Nanobody variants against a HicB family antitoxin

The target is the toxin-antitoxin system HicB family antitoxin from Cyanophyceae: MTNTISHRGYVGQVTIDVEDNCLYAQLINAPKVHFTCEGQTVSELVKSFSSWIDDYIAGFSEAGLDVVQPQVLAAA

The starting nanobody, numbered sequentially along its chain, is: EVQLVESGGGQVETGGSLRLSCQASGSLSSLTYVAWFRQRPGKEREFVATIKTSGSSTTYGSSVKGRFTISRDNAKSTVYLQMNSLKPEDTAVYYCYAWNPSFNSWGQGTQVTVSS

All structures are computed, and effects on binding are judged from the predicted interfaces rather than measured.

1. How does the binder fare with isoleucine in place of Thr32 and serine in place of Thr59? Thr32, in CDR1, rests against the target's Asp55, while Thr59, in CDR2, touches target Phe35 and hydrogen-bonds to Trp52. The variant ranks worse than the starting design, which remains the baseline. No reliable pose emerges; serine may offer the aromatic rings too little surface, though either mutation could be responsible.

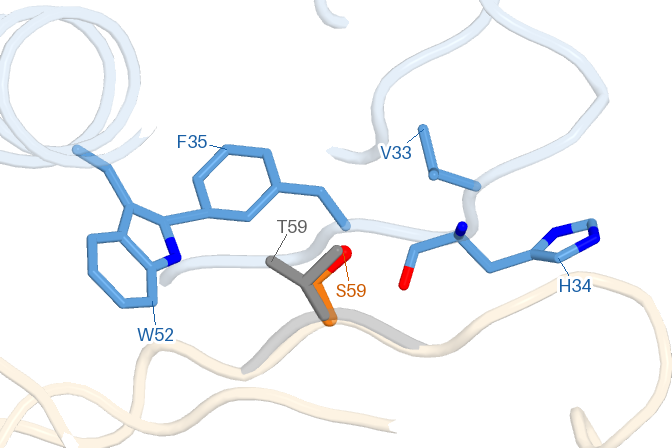
Serine (orange) in place of Thr59 (gray), overlaid on the earlier pose, with target Phe35 and Trp52 in blue. The close-ups each come from a single predicted structure, whose polar contacts are dashed; the text goes by what most predictions agree on, which may be fewer bonds.

2. What about histidine in place of Ser57 and arginine in place of both Thr58 and Tyr97? In CDR2, Ser57 meets target Cys37 and Thr58 pairs backbones with target Thr36; in CDR3, Tyr97 hydrogen-bonds to the target's Gly59 backbone and touches Ala63. This variant scores below the baseline. Its placement is uncertain, so contacts cannot explain the drop.

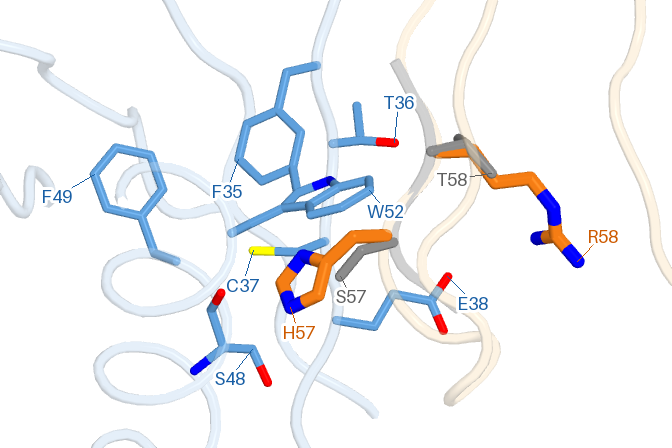
Histidine and arginine in place of Ser57 and Thr58, overlaid on the earlier pose near target Thr36 and Cys37.

3. What follows from phenylalanine in place of Tyr33 and isoleucine in place of Thr58? Tyr33, in CDR1, lies against the target's helical Asp55, Gly59 and Phe60, and Thr58 bonds to its Thr36 backbone. The pair ranks better and joins the baseline. Phe33 touches target Trp52, Gly59 and Phe60, and Ile58 keeps the backbone bond. Binder Thr50 also reaches target Phe60, and binder Lys52 bonds to target Ser51. Shedding a hydroxyl may suit this aromatic patch, but neither mutation is tested alone.

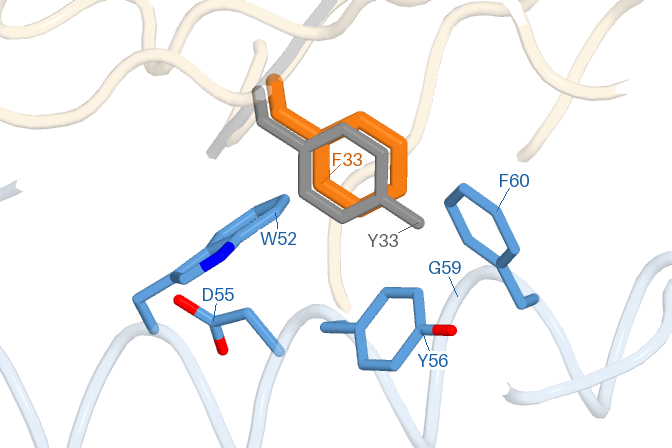
Phenylalanine in place of Tyr33, with target Trp52, Gly59 and Phe60.

4. How do asparagine in place of Phe33, isoleucine in place of Thr59 and histidine in place of Asn104 compare? Phe33 covers the aromatic patch, Thr59 contacts target Val33, Phe35 and Trp52, and Asn104 in CDR3 grazes target Glu62. Together they rank worse. The pose is unresolved, and losing the ring at position 33 is one plausible cause.

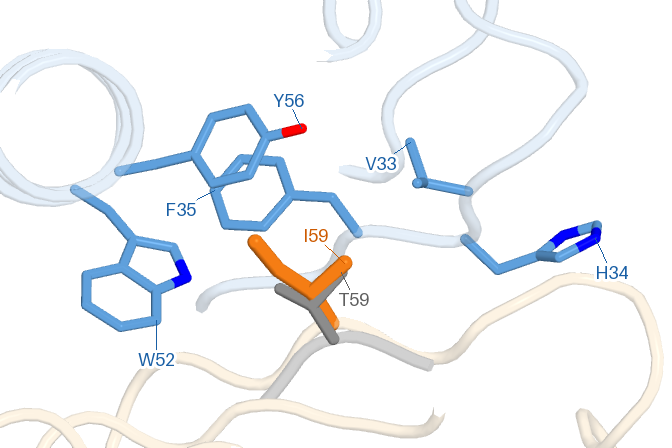
Isoleucine in place of Thr59, with target Val33, Phe35 and Trp52.

5. What does histidine in place of Thr59 do alone? The threonine sits against the target's Val33 and Phe35 and hydrogen-bonds to its Trp52. The variant scores far below the baseline and has no dependable pose. A rigid, polar ring probably fits poorly among these nonpolar side chains.

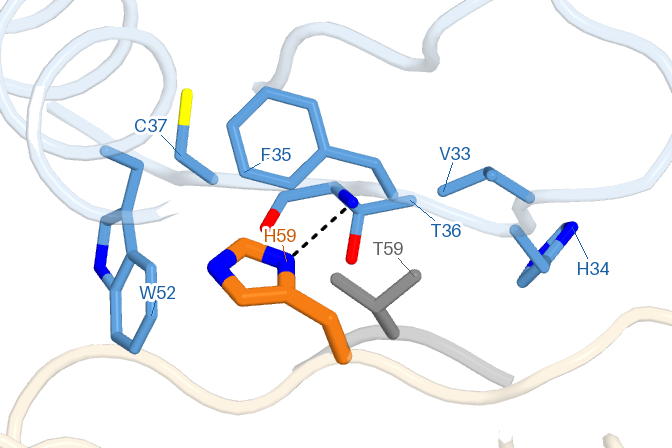
Histidine in place of Thr59, with target Val33, Phe35 and Trp52.

6. What if CDR2 carries threonine in place of Ser56, proline in place of Ser57 and glutamine in place of Thr59? Ser56 skims target Thr36 through Glu38, while the other two both contact target Phe35 and Trp52. This ranks far worse. The model cannot place it reliably; proline might distort the backbone, or glutamine might be too polar here.

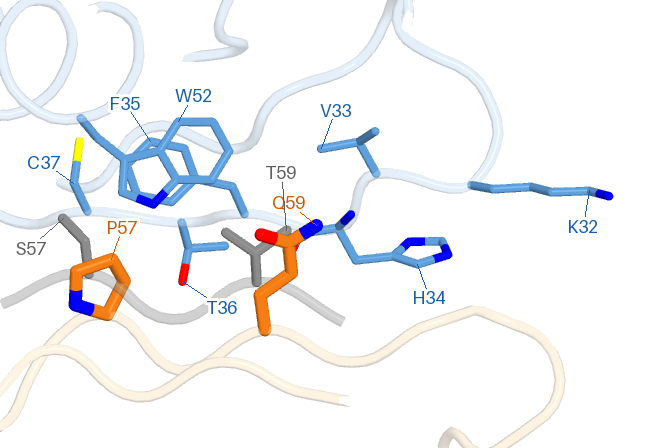
Glutamine and proline in place of Thr59 and Ser57, with target Phe35 and Trp52.

7. How does the binder take tryptophan in place of Phe33 and aspartate in place of Asn104? Phe33 meets target Trp52, Gly59 and Phe60, and Asn104 only brushes target Glu62. The result scores far below the baseline. Without a trustworthy pose, crowding by the larger ring and repulsion from that glutamate remain guesses.

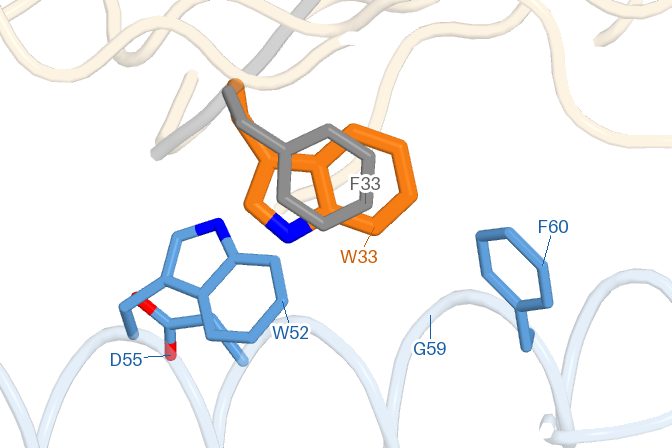
Tryptophan in place of Phe33, with target Trp52, Gly59 and Phe60.

8. What comes of valine in place of Lys52 and serine in place of Trp99? Lys52, in CDR2, contacts the target's Ser51 and Trp52 and forms a salt bridge with its Asp55. Trp99, in CDR3, spans target Asp55, Ala58, Gly59 and Glu62, hydrogen-bonding to the last. The variant ranks far worse. Its pose is uncertain, perhaps because serine cannot cover the helix as a broad ring does.

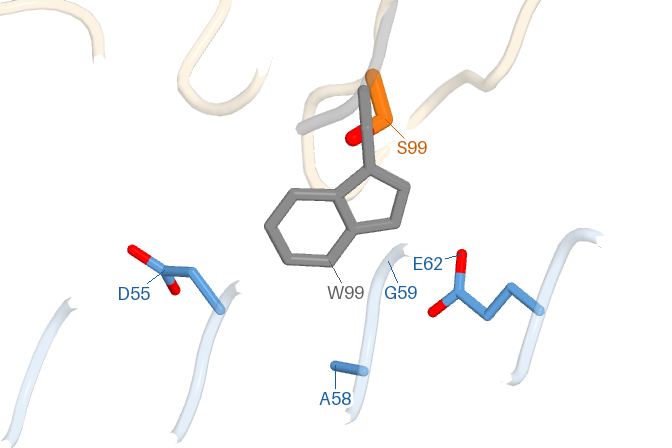
Serine in place of Trp99, overlaid on the earlier pose near target Asp55, Ala58, Gly59 and Glu62.

9. And tyrosine in place of Lys52 with glutamate in place of Ile58? The lysine bridges to target Asp55, and the isoleucine pairs backbones with target Thr36. This combination scores far below the baseline. No clear pose shows whether the added bulk or the altered charge is responsible.

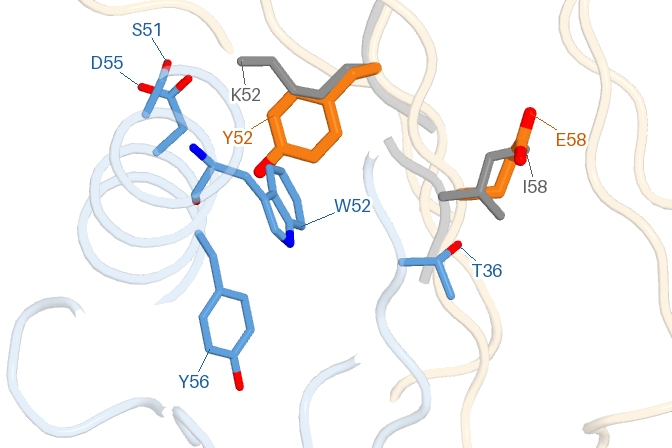
Tyrosine and glutamate in place of Lys52 and Ile58, overlaid on the earlier pose near target Thr36, Trp52 and Asp55.

10. What happens with just tyrosine in place of Ser57? The serine nestles against target Phe35 and Trp52. The variant ranks far worse, with no settled placement. The likely reason is too little room for a large ring.

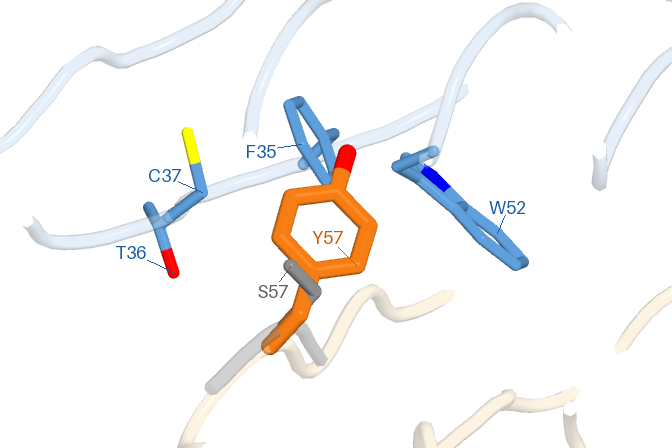
Tyrosine in place of Ser57, overlaid on the earlier pose near target Phe35 and Trp52.

11. How about leucine in place of Phe33, arginine in place of Lys52 and proline in place of Tyr97? All three existing residues engage the target's helix, including Phe60, Asp55 and Gly59 respectively. The trio scores far below the baseline. No credible pose results; proline may disturb the base of CDR3, but its effect is not isolated.

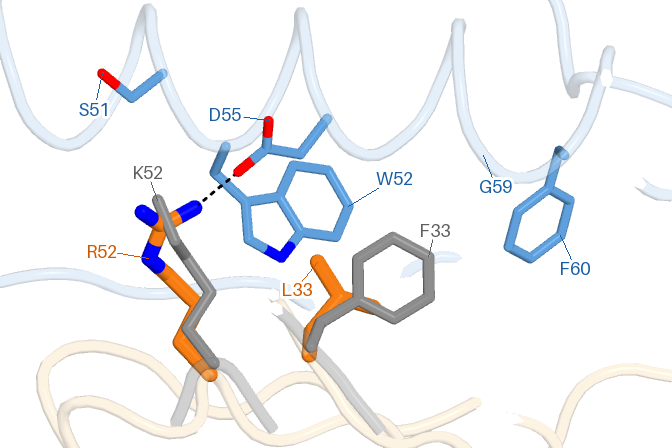
Arginine and leucine in place of Lys52 and Phe33, with target Trp52, Asp55 and Phe60.

12. What does methionine in place of Thr59 do alone? The threonine touches target Val33 and Phe35 and hydrogen-bonds to Trp52. Methionine ranks far better and enters the baseline. It gives up that bond but touches all three residues plus target Tyr56. Binder Ser62 gains hydrogen bonds to target Pro31, Lys32 and His34, while binder Thr50 leaves target Phe60. A long, flexible, nonpolar chain apparently fills the space between strand and helix.

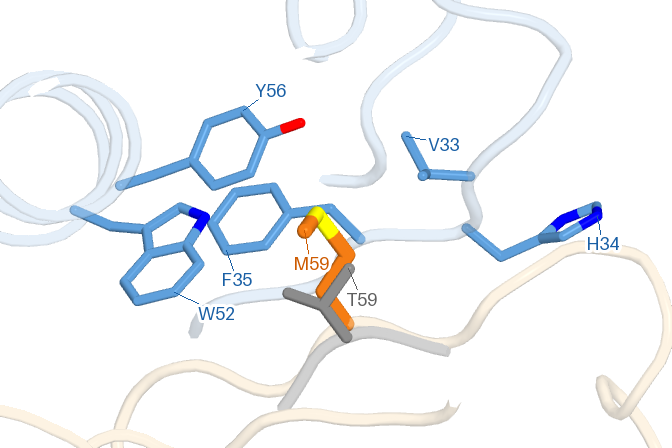
Methionine in place of Thr59, with target Val33, Phe35, Trp52 and Tyr56.

13. What if CDR2 has phenylalanine in place of Thr50, aspartate in place of Ile58 and tryptophan in place of Met59? Thr50 touches target Trp52, Ile58 bonds to target Thr36, and Met59 occupies the nonpolar pocket. The variant scores far below the baseline. Trp59 reaches additional target residues, but Asp58 loses the backbone bond, and binder Phe33 and Lys52 part from target Trp52. The added bulk may pry neighboring contacts apart.

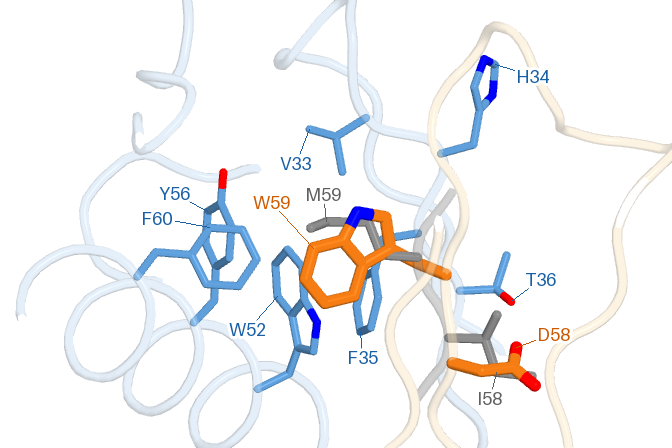
Tryptophan and aspartate in place of Met59 and Ile58, with target Phe35, Thr36 and Trp52.

14. How does aspartate in place of Ser57 compare? The serine lies against target Phe35 and Trp52. This mutation ranks worse. Asp57 touches target Phe35 and Cys37 but no longer Trp52, and binder Lys52 loses its bond to target Ser51. A charge seems ill suited to this largely nonpolar spot.

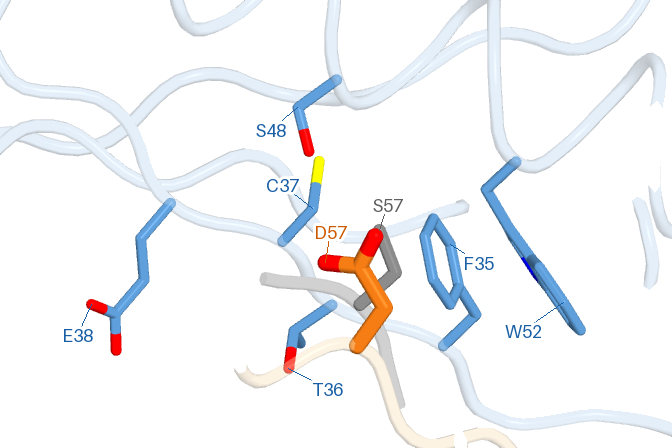
Aspartate in place of Ser57, with target Phe35, Cys37 and Trp52.

15. What about asparagine in place of Thr32, methionine in place of Lys52 and threonine in place of Met59? Thr32 and Lys52 both contact target Asp55, and Met59 fills the pocket. The set scores far below the baseline. Asn32 bonds to target Asp55 and Met52 meets target Trp52, Tyr56 and Phe60, yet Thr59 makes no lasting contact. Given variant 12, removing Met59 probably contributes to the drop.

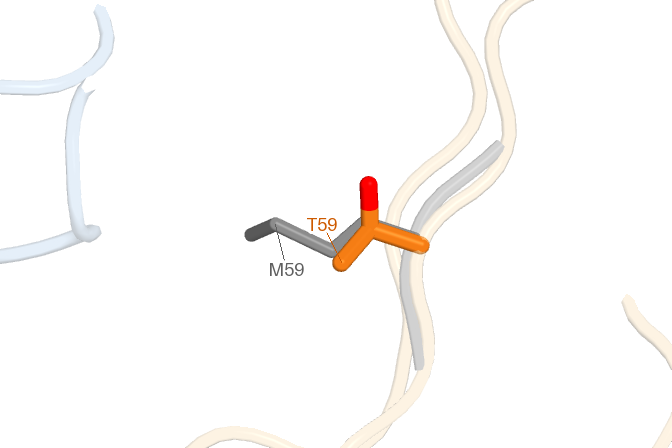
Threonine in place of Met59, with the earlier binder overlaid on the new pose and no target residue near enough to draw.

16. What follows from lysine in place of Thr32 and alanine in place of Lys52? Thr32 touches target Asp55, while Lys52 forms a salt bridge with it and contacts target Ser51 and Trp52. The variant scores above the baseline, and both mutations are kept. Binder Lys32 rests against target Asp55, and Ala52 only grazes target Trp52. The salt bridge appears dispensable, though the contacts do not explain the gain.

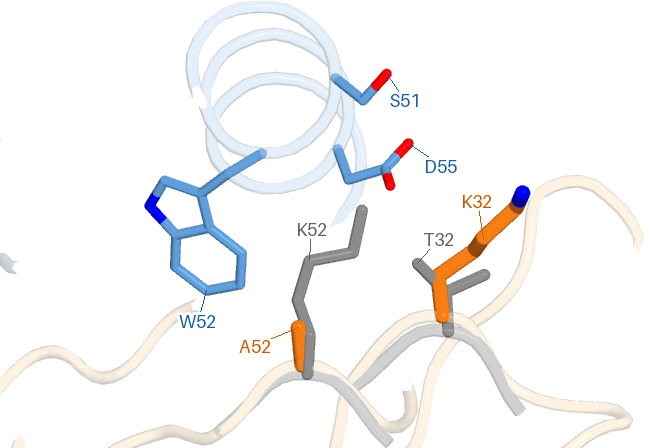
Alanine and lysine in place of Lys52 and Thr32, with target Ser51, Trp52 and Asp55.

17. How do histidine in place of Phe33, serine in place of Thr50 and valine in place of Ile58 fare? Phe33 covers target Trp52, Asp55, Gly59 and Phe60, Thr50 touches target Trp52, and Ile58 bonds to target Thr36. They rank far worse. Val58 keeps its bond, but His33 retains only target Asp55, now hydrogen-bonded, and Ser50 scarcely reaches target Trp52. The new polar bond probably cannot repay the lost aromatic packing.

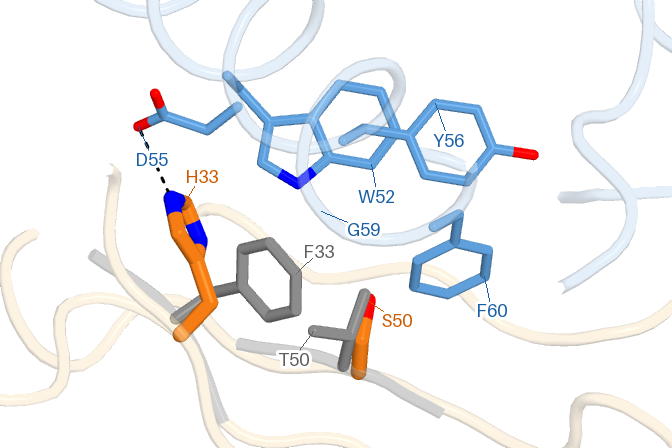
Histidine and serine in place of Phe33 and Thr50, with target Trp52, Asp55 and Phe60.

18. What comes of aspartate in place of Ser29, arginine in place of Ser54 and alanine in place of Ser57? Ser29 in CDR1 and Ser54 in CDR2 make no consistent target contact, while Ser57 meets target Phe35 and Trp52. The variant ranks better and becomes the baseline. Asp29 and Arg54 still lack steady contacts, Ala57 keeps both partners, and binder Ser56 rearranges its bonding to target Glu38. Small, nonpolar alanine plausibly suits the site, but the credit cannot be divided.

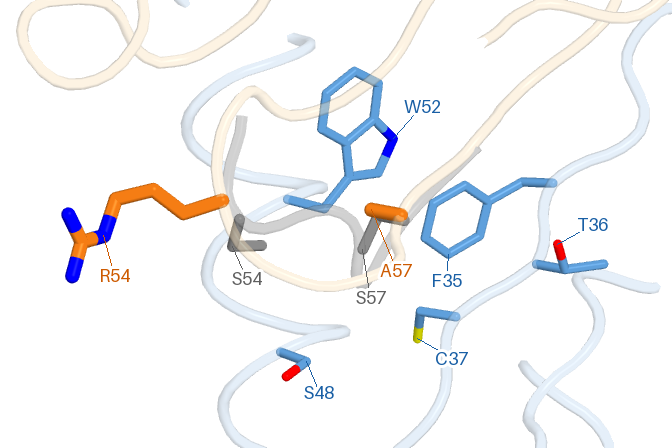
Alanine and arginine in place of Ser57 and Ser54, with target Phe35, Cys37 and Trp52.

The best design combines the mutations of variants 3, 12, 16 and 18, has a confidently predicted interface and ranks far better than the start: EVQLVESGGGQVETGGSLRLSCQASGSLDSLKFVAWFRQRPGKEREFVATIATRGSAIMYGSSVKGRFTISRDNAKSTVYLQMNSLKPEDTAVYYCYAWNPSFNSWGQGTQVTVSS

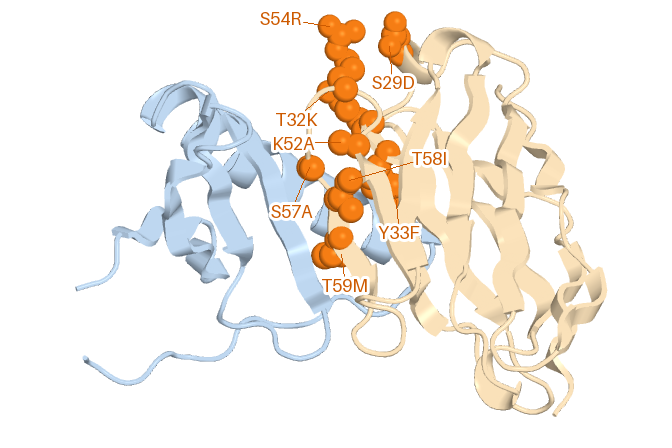
The whole final complex, with the target pale blue, the binder pale orange and side chains that differ from the start as orange spheres.

What does this target want from a binder? The predictions favor well-fitted nonpolar side chains against its Val33, Phe35, Trp52, Tyr56 and Phe60. The clearest case is methionine at binder position 59. Phenylalanine at 33 and alanine at 57 are also favored, as is alanine at 52 paired with lysine at 32, though these all arrive alongside other mutations.

Around that core, the modelled interface keeps backbone bonds from binder Ile58 and Tyr60 to target Thr36 and His34, with binder Ser62 adding hydrogen bonds nearby. The binder's Tyr97 and Trp99 lie along the target's helix, and framework residues Phe37, Phe47 and Trp106 together cover target Phe60 and Leu65.

The predictions disfavor bulk or negative charge at binder position 57 and histidine at 59. Less certainly, they disfavor polar residues at 33 and tryptophan at either 33 or 59. Overall, they favor a close fit to the aromatic patch over an extra hydrogen bond to target Asp55.